# A Minibinder Against a Nudix Hydrolase Domain-Containing Protein

The target is a Nudix hydrolase domain-containing protein from Candidatus Uhrbacteria.

Target sequence: MIRQAAISLITRPGRNYVLLGLNNQGRHKGRIIPPSETVKPGETPLQAAYRGIKEEVHGVSVGKLRPVGVFQIFFEGTPEHNIELHVFRGTIIRGTPRACRKEFSWLKFYRSEKAPVDKMWPDARLWWPRLQALGPTDAVLGLRLTLPAEPRFVVSRINPPSSEEVAFAKAV

Starting binder sequence: SLFSPDTKYEPFLRVKKDNPKALEKGLESLKELLRTIYKENGIKDYKKIIDKIISSVRAEYLESKKKDDGNDYFDVSIELKF

Predicted structure:
Amino acid sequence: MIRQAAISLITRPGRNYVLLGLNNQGRHKGRIIPPSETVKPGETPLQAAYRGIKEEVHGVSVGKLRPVGVFQIFFEGTPEHNIELHVFRGTIIRGTPRACRKEFSWLKFYRSEKAPVDKMWPDARLWWPRLQALGPTDAVLGLRLTLPAEPRFVVSRINPPSSEEVAFAKAV
Amino acid sequence: SLFSPDTKYEPFLRVKKDNPKALEKGLESLKELLRTIYKENGIKDYKKIIDKIISSVRAEYLESKKKDDGNDYFDVSIELKF
């Protein structure tokens, strides 16, 4: 079973800004990243996105999250590292974001085109620039990668997200 | 690096059939992703290849709108060859 993560691109009206923070927890400590969560058993990626915002970003009301991207990364040789990334976009309706000091040392808005992609997760190079033009639309961009890894070759399953997964995320 | 000729790339796009404006936004994002993949893999003269892919996706979308198969979404997947 592939591990799943939910990533939230939180924007504000009128300008192409996105909320990023300095992560202060775990293996990603020191990266400048959007709010994110591992999807728990029995939880949808959309539910994980909302939970992550509630836990990590205080002082705001964020509008309805919409899916904008799905990225599947497969590693031949280390399949335990396989991951499916669900990227959502939402706009602040009201309030000023404050970091939960347990998760982020700080939060601030970056102009999306000036975001420090090289300080994000390594895979963000693939999806970050491609999602900046996707507003609150029903289009979802995705990419399935199968990376070679010595010494093993593993046959990857090549399936996009099902229509039910996208429809469920939209309905919630 | 995530980009190499040995990496298998399968971009895909999902959009509601009744939303051609969303299709065009999705196609712009898809075009940029394709440019990055081709450029990082040293493929020159990729503009015509990308234009053909985008035209094919748009044609498939228009064809999908003619069919009433109960599916509200248009889905397409592209296997890249180098």

Everything said here about structure and binding comes from computational prediction, not from measurement.

## F12S

Can F12S, on the binder's first strand, be regarded as beneficial for engagement of the target? Yes, it is predicted to be beneficial, and it enters the working design. Phe12 lies against the target's Val70, Gly142 and Leu143, while its backbone hydrogen-bonds with that of Gly142. Ser12 keeps the backbone bond and touches only Gly142. Binder residues Leu2 and Thr7 gain contact with the target's Leu145, and Leu13 loses Leu141. The gain despite a smaller contact suggests that a bulky aromatic is not needed beside Gly142, though the contacts do not fully explain it.

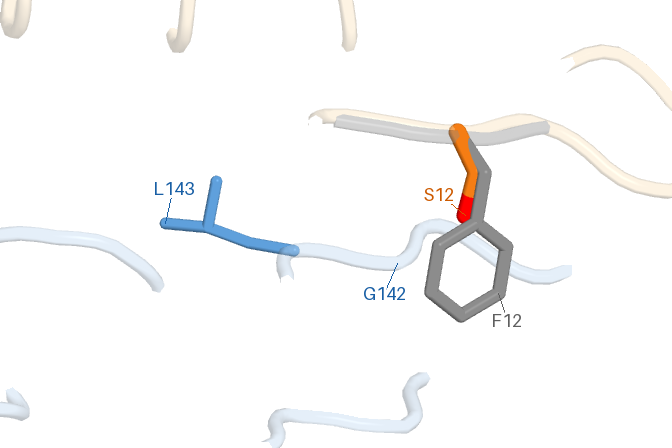
Close-up of F12S, with the old binder laid onto the new pose: old side chain gray, new one orange, and the target's Gly142 and Leu143 blue. In every panel, a dashed line is a polar contact in that particular model; the description keeps to bonds found in a majority of the models.

## G26W

Would G26W, on the binder's first helix, strengthen how the binder grips the target? No, it is predicted to weaken the grip severely, so Gly26 stays. Gly26 only grazes the target's Leu134 and Ala139. Trp26 reaches Leu141, but binder residues Leu30 and Leu33 both lose their contact with Leu141, and Thr7 loses Leu145. The likely reason is size: the large ring system seems to take the place of two leucines that already cover this spot.

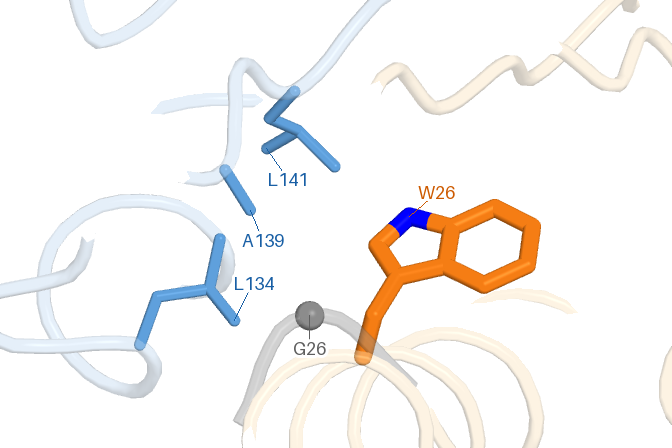
Close-up of G26W with the target's Leu134, Ala139 and Leu141.

## T7V/S12A/S29D/I49A

Does T7V/S12A/S29D/I49A, spread over a loop, the first strand and two helices, make this binder a better binder? No, a much worse one by prediction, and none of the four is kept. Thr7 touches the target's Leu145, whereas Val7 touches Leu147. Ala12 preserves both the backbone bond and the contact with Gly142. Ser29 hydrogen-bonds to the backbone of Arg130 and rests against Leu134; Asp29 retains only the Leu134 contact. Residue 49 has no steady target contact either way, and Leu2 loses Leu145. A charged Asp29 against greasy Leu134 may be a poor match, but the group does not isolate it.

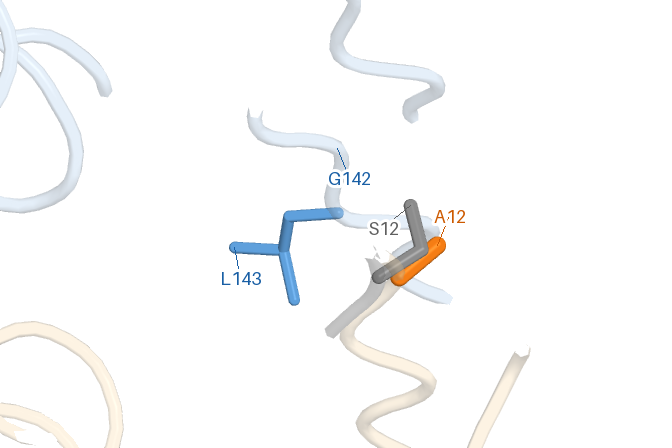
Close-up of S12A with the target's Gly142 and Leu143.

## R14Q/A22D/I43R/S56T

Does R14Q/A22D/I43R/S56T compromise recognition of the target? Yes, recognition is predicted to be compromised, and the working design is unchanged. On the first strand, Gln14 keeps Arg14's backbone bond with the target's Val140. On the first helix, Ala22 sits against Thr137; Asp22 adds hydrogen bonds to Thr137 and to the backbone of Asp138. Residues 43 and 56, in a loop and the second helix, have no steady contact before or after. Asp22 also brings its negative charge close to that of Asp138, and this repulsion may offset the new bonds, though four replacements arrive together.

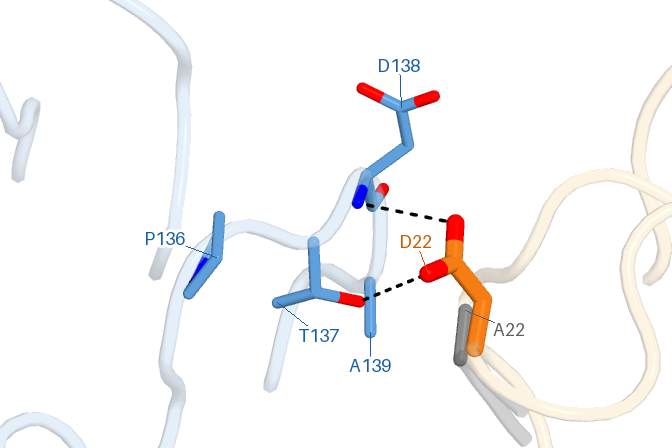
Close-up of A22D with the target's Pro136, Thr137, Asp138 and Ala139.

## A22I

Can A22I, at the same helix position but on its own, be regarded as beneficial for engagement of the target? No, it is predicted to be detrimental, and Ala22 remains. The contact moves from the target's Thr137 to Ala139, while binder residue Leu33 gains Leu126. Since more greasy contact does not help, the bulkier side chain probably fits this site less well than alanine.

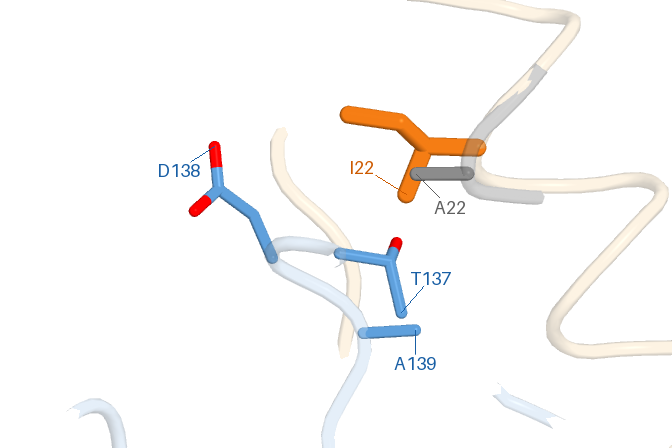
Close-up of A22I with the target's Thr137, Asp138 and Ala139.

## K8R/Y9F/E40Q/S56A

Would K8R/Y9F/E40Q/S56A strengthen how the binder grips the target? No, the grip is predicted to be far weaker, and all four are dropped. On the first strand, Arg8 keeps Lys8's backbone bond with the target's Thr146, touches that residue and adds a salt bridge with Glu76. Phe9 holds Tyr9's contact with Leu145 and adds Leu143. On the first helix, Glu40 forms a salt bridge with Arg125, and Gln40 has no steady contact. Residue 56 has none in either version. Losing the negative charge opposite Arg125 is a plausible cost, but the group cannot prove it.

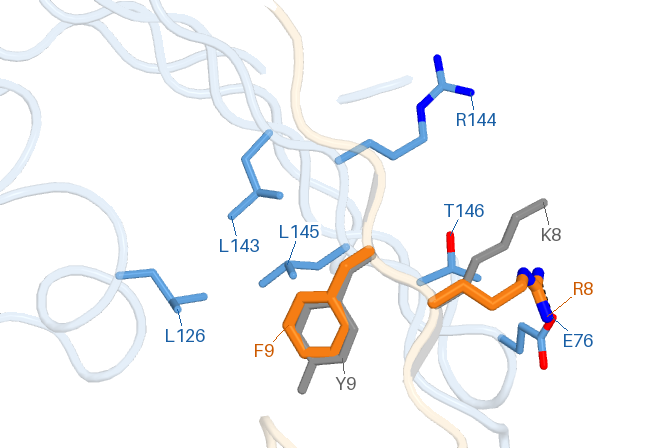
Close-up of K8R and Y9F with the target's Glu76, Leu126, Leu143, Arg144, Leu145 and Thr146.

## E60I

Does E60I, on the binder's second helix, make this binder a better binder? No, a worse one by prediction, so Glu60 stays. Neither Glu60 nor Ile60 has a steady target contact, and the only recorded change is that binder residue Leu33 gains the target's Leu126. The contacts do not explain the decline.

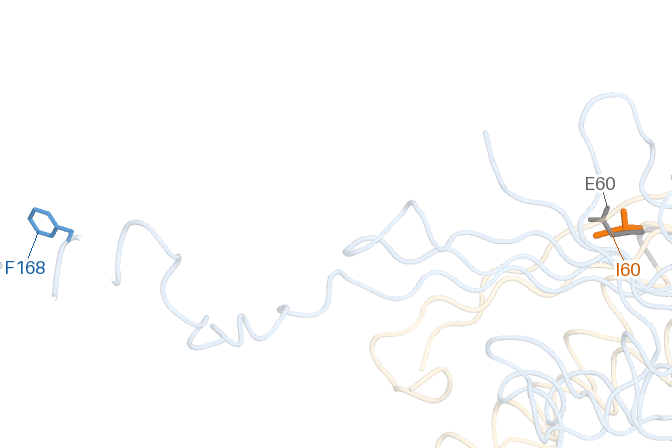
Close-up of E60I with the target's Phe168.

## E10V

Does E10V, on the binder's first strand, compromise recognition of the target? No, recognition is predicted to be essentially unaffected, and with no gain the working design keeps Glu10. Glu10 rests against the target's Arg144, pairs with it in a salt bridge and shares a backbone hydrogen bond with it. Val10 retains only the backbone bond. The side chain's charge therefore seems to matter little here.

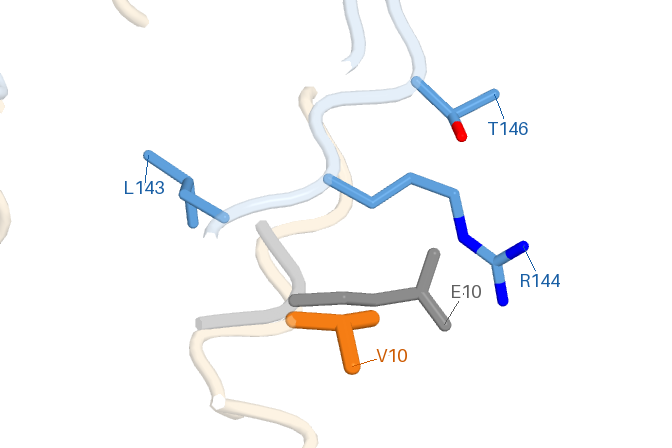
Close-up of E10V with the target's Leu143, Arg144 and Thr146.

## E10K/L13R/S29P/L30K

Can E10K/L13R/S29P/L30K, two replacements on the first strand and two on the first helix, be regarded as beneficial for engagement of the target? No, the group is predicted to be strongly detrimental, and it is discarded. Beforehand, Glu10 pairs with the target's Arg144, Leu13 lightly touches Val140 and Leu141, Ser29 bonds to the backbone of Arg130 and touches Leu134, and Leu30 covers Leu141. Afterward, the model cannot place the binder reliably, so no new contacts can be read. Putting positive charges where two leucines face nonpolar residues is a likely problem, but no single replacement can be blamed.

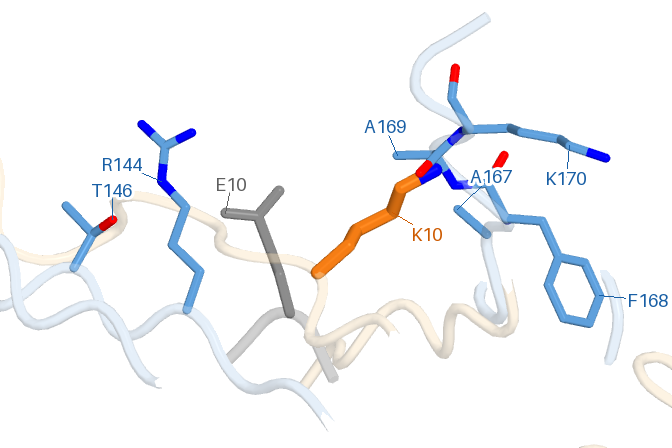
Close-up of E10K, with the variant laid onto the earlier design's pose, and the target's Arg144, Thr146, Ala167, Phe168, Ala169 and Lys170.

## T36S

Would T36S, on the binder's first helix, strengthen how the binder grips the target? No, binding is predicted to stay roughly where it was, and Thr36 is retained. Thr36 hydrogen-bonds to the target's Arg130 and lies against it, while Ser36 makes only slight contact there. Leu2 also loses Asp123 and Leu145, and Thr7 loses Leu145. Threonine's small contact with Arg130 probably contributes little.

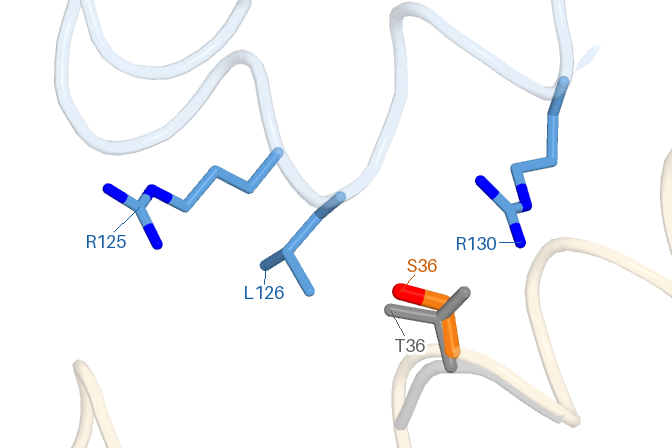
Close-up of T36S with the target's Arg125, Leu126 and Arg130.

## Y9A

Does Y9A, on the binder's first strand, make this binder a better binder? No, a far worse one by prediction, so Tyr9 stays. Tyr9 rests against the target's Leu145; Ala9 only skims Leu143, Arg144 and Leu145. The whole pose shifts: Phe3 gains Leu145, but Leu2 and Thr7 lose it, and Ser12 loses its side-chain contact with Gly142. As this is a lone replacement, it suggests that the large aromatic side chain is important here.

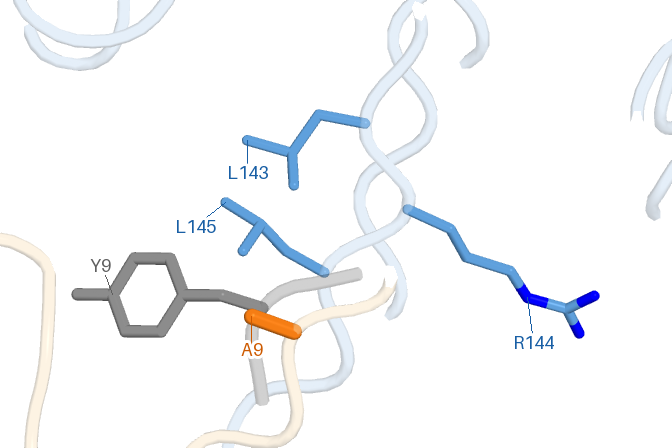
Close-up of Y9A with the target's Leu143, Arg144 and Leu145.

## L2H/Y9K/S12Y/I37F

Does L2H/Y9K/S12Y/I37F, covering a loop, the first strand and the first helix, compromise recognition of the target? Yes, recognition is predicted to be badly compromised, and the group is rejected. Beforehand, Leu2 touches the target's Asp123, Leu145 and Leu147, Tyr9 covers Leu145, Ser12 meets Gly142, and Ile37 makes slight contact with Leu143. Afterward, the predicted placement is too uncertain to read contacts from. Swapping an aromatic for a charged lysine opposite Leu145 may well contribute, in keeping with Y9A, but the other three are not ruled out.

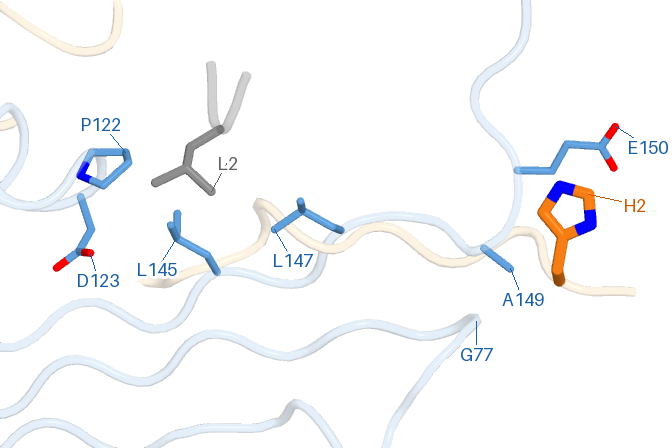
Close-up of L2H, with the variant laid onto the earlier design's pose, and the target's Gly77, Pro122, Asp123, Leu145, Leu147, Ala149 and Glu150.

## E10F

Can E10F, back on the first strand, be regarded as beneficial for engagement of the target? No, it is predicted to be detrimental, and Glu10 remains. Phe10 keeps the backbone bond and the contact with the target's Arg144 but loses the salt bridge; Leu33 gains Leu126. Valine gives up the same salt bridge without a clear penalty, so the phenylalanine's bulk is the likelier cause.

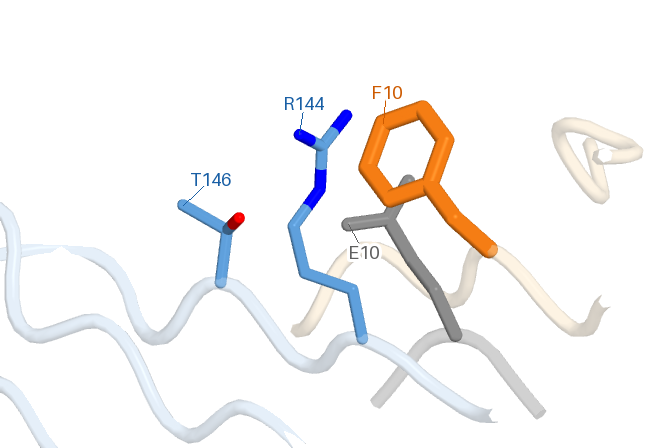
Close-up of E10F with the target's Arg144 and Thr146.

## T36F

Would T36F, on the first helix, strengthen how the binder grips the target? Yes, it is predicted to strengthen binding, and Phe36 joins Ser12 in the working design. Thr36's hydrogen bond to the target's Arg130 disappears, but Phe36 still lies against Arg130 and now reaches Leu126 too. Glu10 loses its salt bridge with Arg144. The larger nonpolar surface against Leu126 probably outweighs the lost polar contacts.

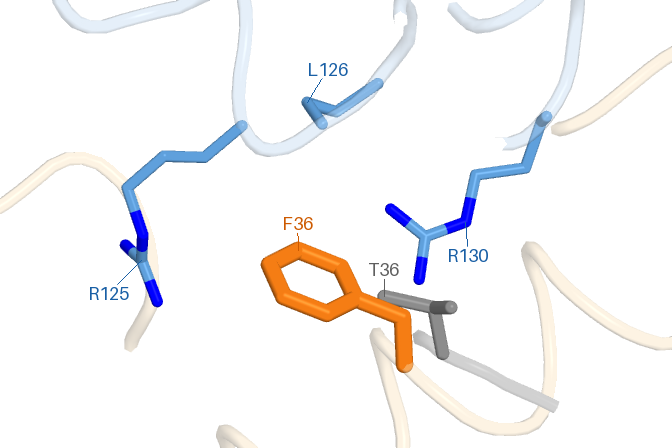
Close-up of T36F with the target's Arg125, Leu126 and Arg130.

## K67S

Does K67S, in a binder loop, make this binder a better binder? No, a worse one by prediction, and Lys67 stays. Lys67 sits near the like-charged Lys170 of the target, and Ser67 has no steady contact. Removing that repulsion might be expected to help, yet it does not. Thr7 loses Leu147, but the contacts give no clear reason for the result.

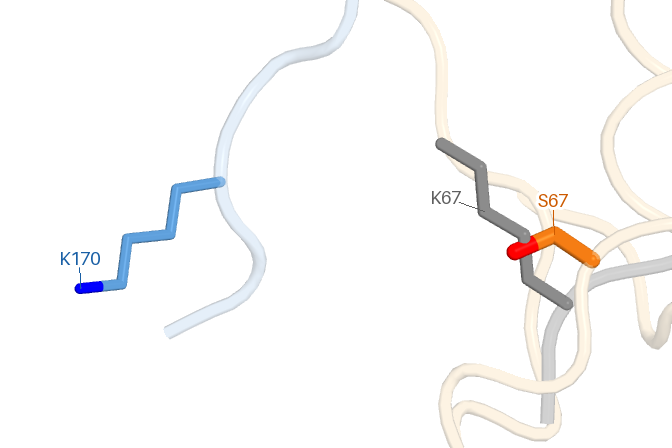
Close-up of K67S with the target's Lys170.

## D6F/S29A/E32D/E79P

Does D6F/S29A/E32D/E79P, two loop and two first-helix replacements, compromise recognition of the target? No, recognition is predicted to improve, and all four enter the working design. Asp6 touches the target's Pro148; Phe6 touches Pro148 and Phe153. Ala29 gives up Ser29's hydrogen bonds to the backbone of Arg130 and Leu134 but stays against Leu134. Glu32 only brushes Arg130, whereas Asp32 forms a salt bridge with it. Residue 79 goes from slight contact with Ala167 to none. The pose shifts, and Thr7 loses Leu147 while Glu10 loses its side-chain contact with Arg144. New aromatic contact at Phe153 and opposite charges at Arg130 are plausible contributors, but their shares are unknown.

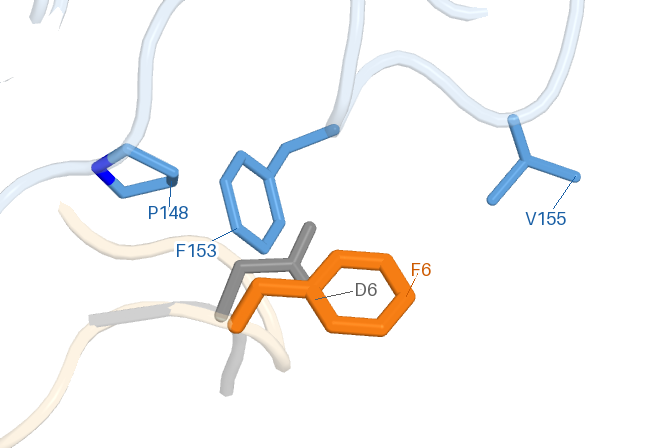
Close-up of D6F, with the old binder laid onto the new pose, and the target's Pro148, Phe153 and Val155.

## The final design

This last working design is the best overall, with a large predicted gain over the start. It carries F12S, T36F and D6F/S29A/E32D/E79P.

Final binder sequence: SLFSPFTKYEPSLRVKKDNPKALEKGLEALKDLLRFIYKENGIKDYKKIIDKIISSVRAEYLESKKKDDGNDYFDVSIPLKF

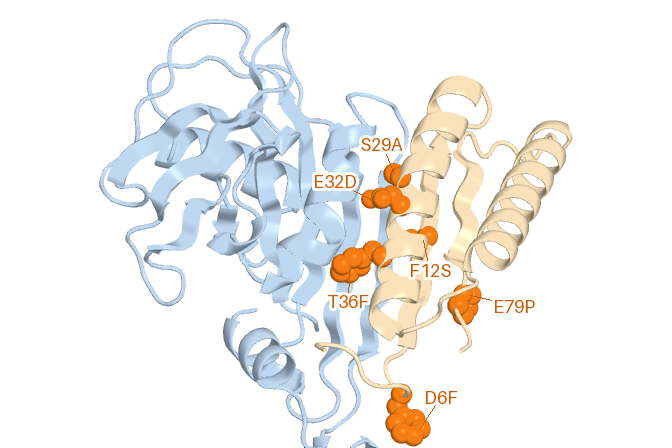
The whole final complex, target pale blue and binder pale orange, with the side chains that differ from the start shown as orange spheres.

## What this target wants from a binder

The predictions favor a strand laid along the target's residues 140 to 146, with binder residues 8, 10, 12 and 14 supplying backbone hydrogen bonds. Between them, position 9 favors a large aromatic against Leu145; alanine there is costly. Position 12 favors small serine over phenylalanine. Position 10 tolerates valine but not phenylalanine.

On the first helix, Leu30 and Leu33 cover Leu141, and Leu33 also reaches Arg130 and Leu143. Position 36 favors phenylalanine against Leu126 and Arg130, while threonine and serine do about equally well below it. Positions 22 and 26 favor staying small: isoleucine at 22 and tryptophan at 26 both hurt.

Less certain, because the edits came together, are phenylalanine at 6 near Pro148 and Phe153, alanine at 29 against Leu134, and aspartate at 32 facing Arg130. The predictions also advise caution with charge placed against the leucines, with a negative charge near Asp138, and with changes away from the interface, since E60I and K67S both lower the predicted binding without a clear reason.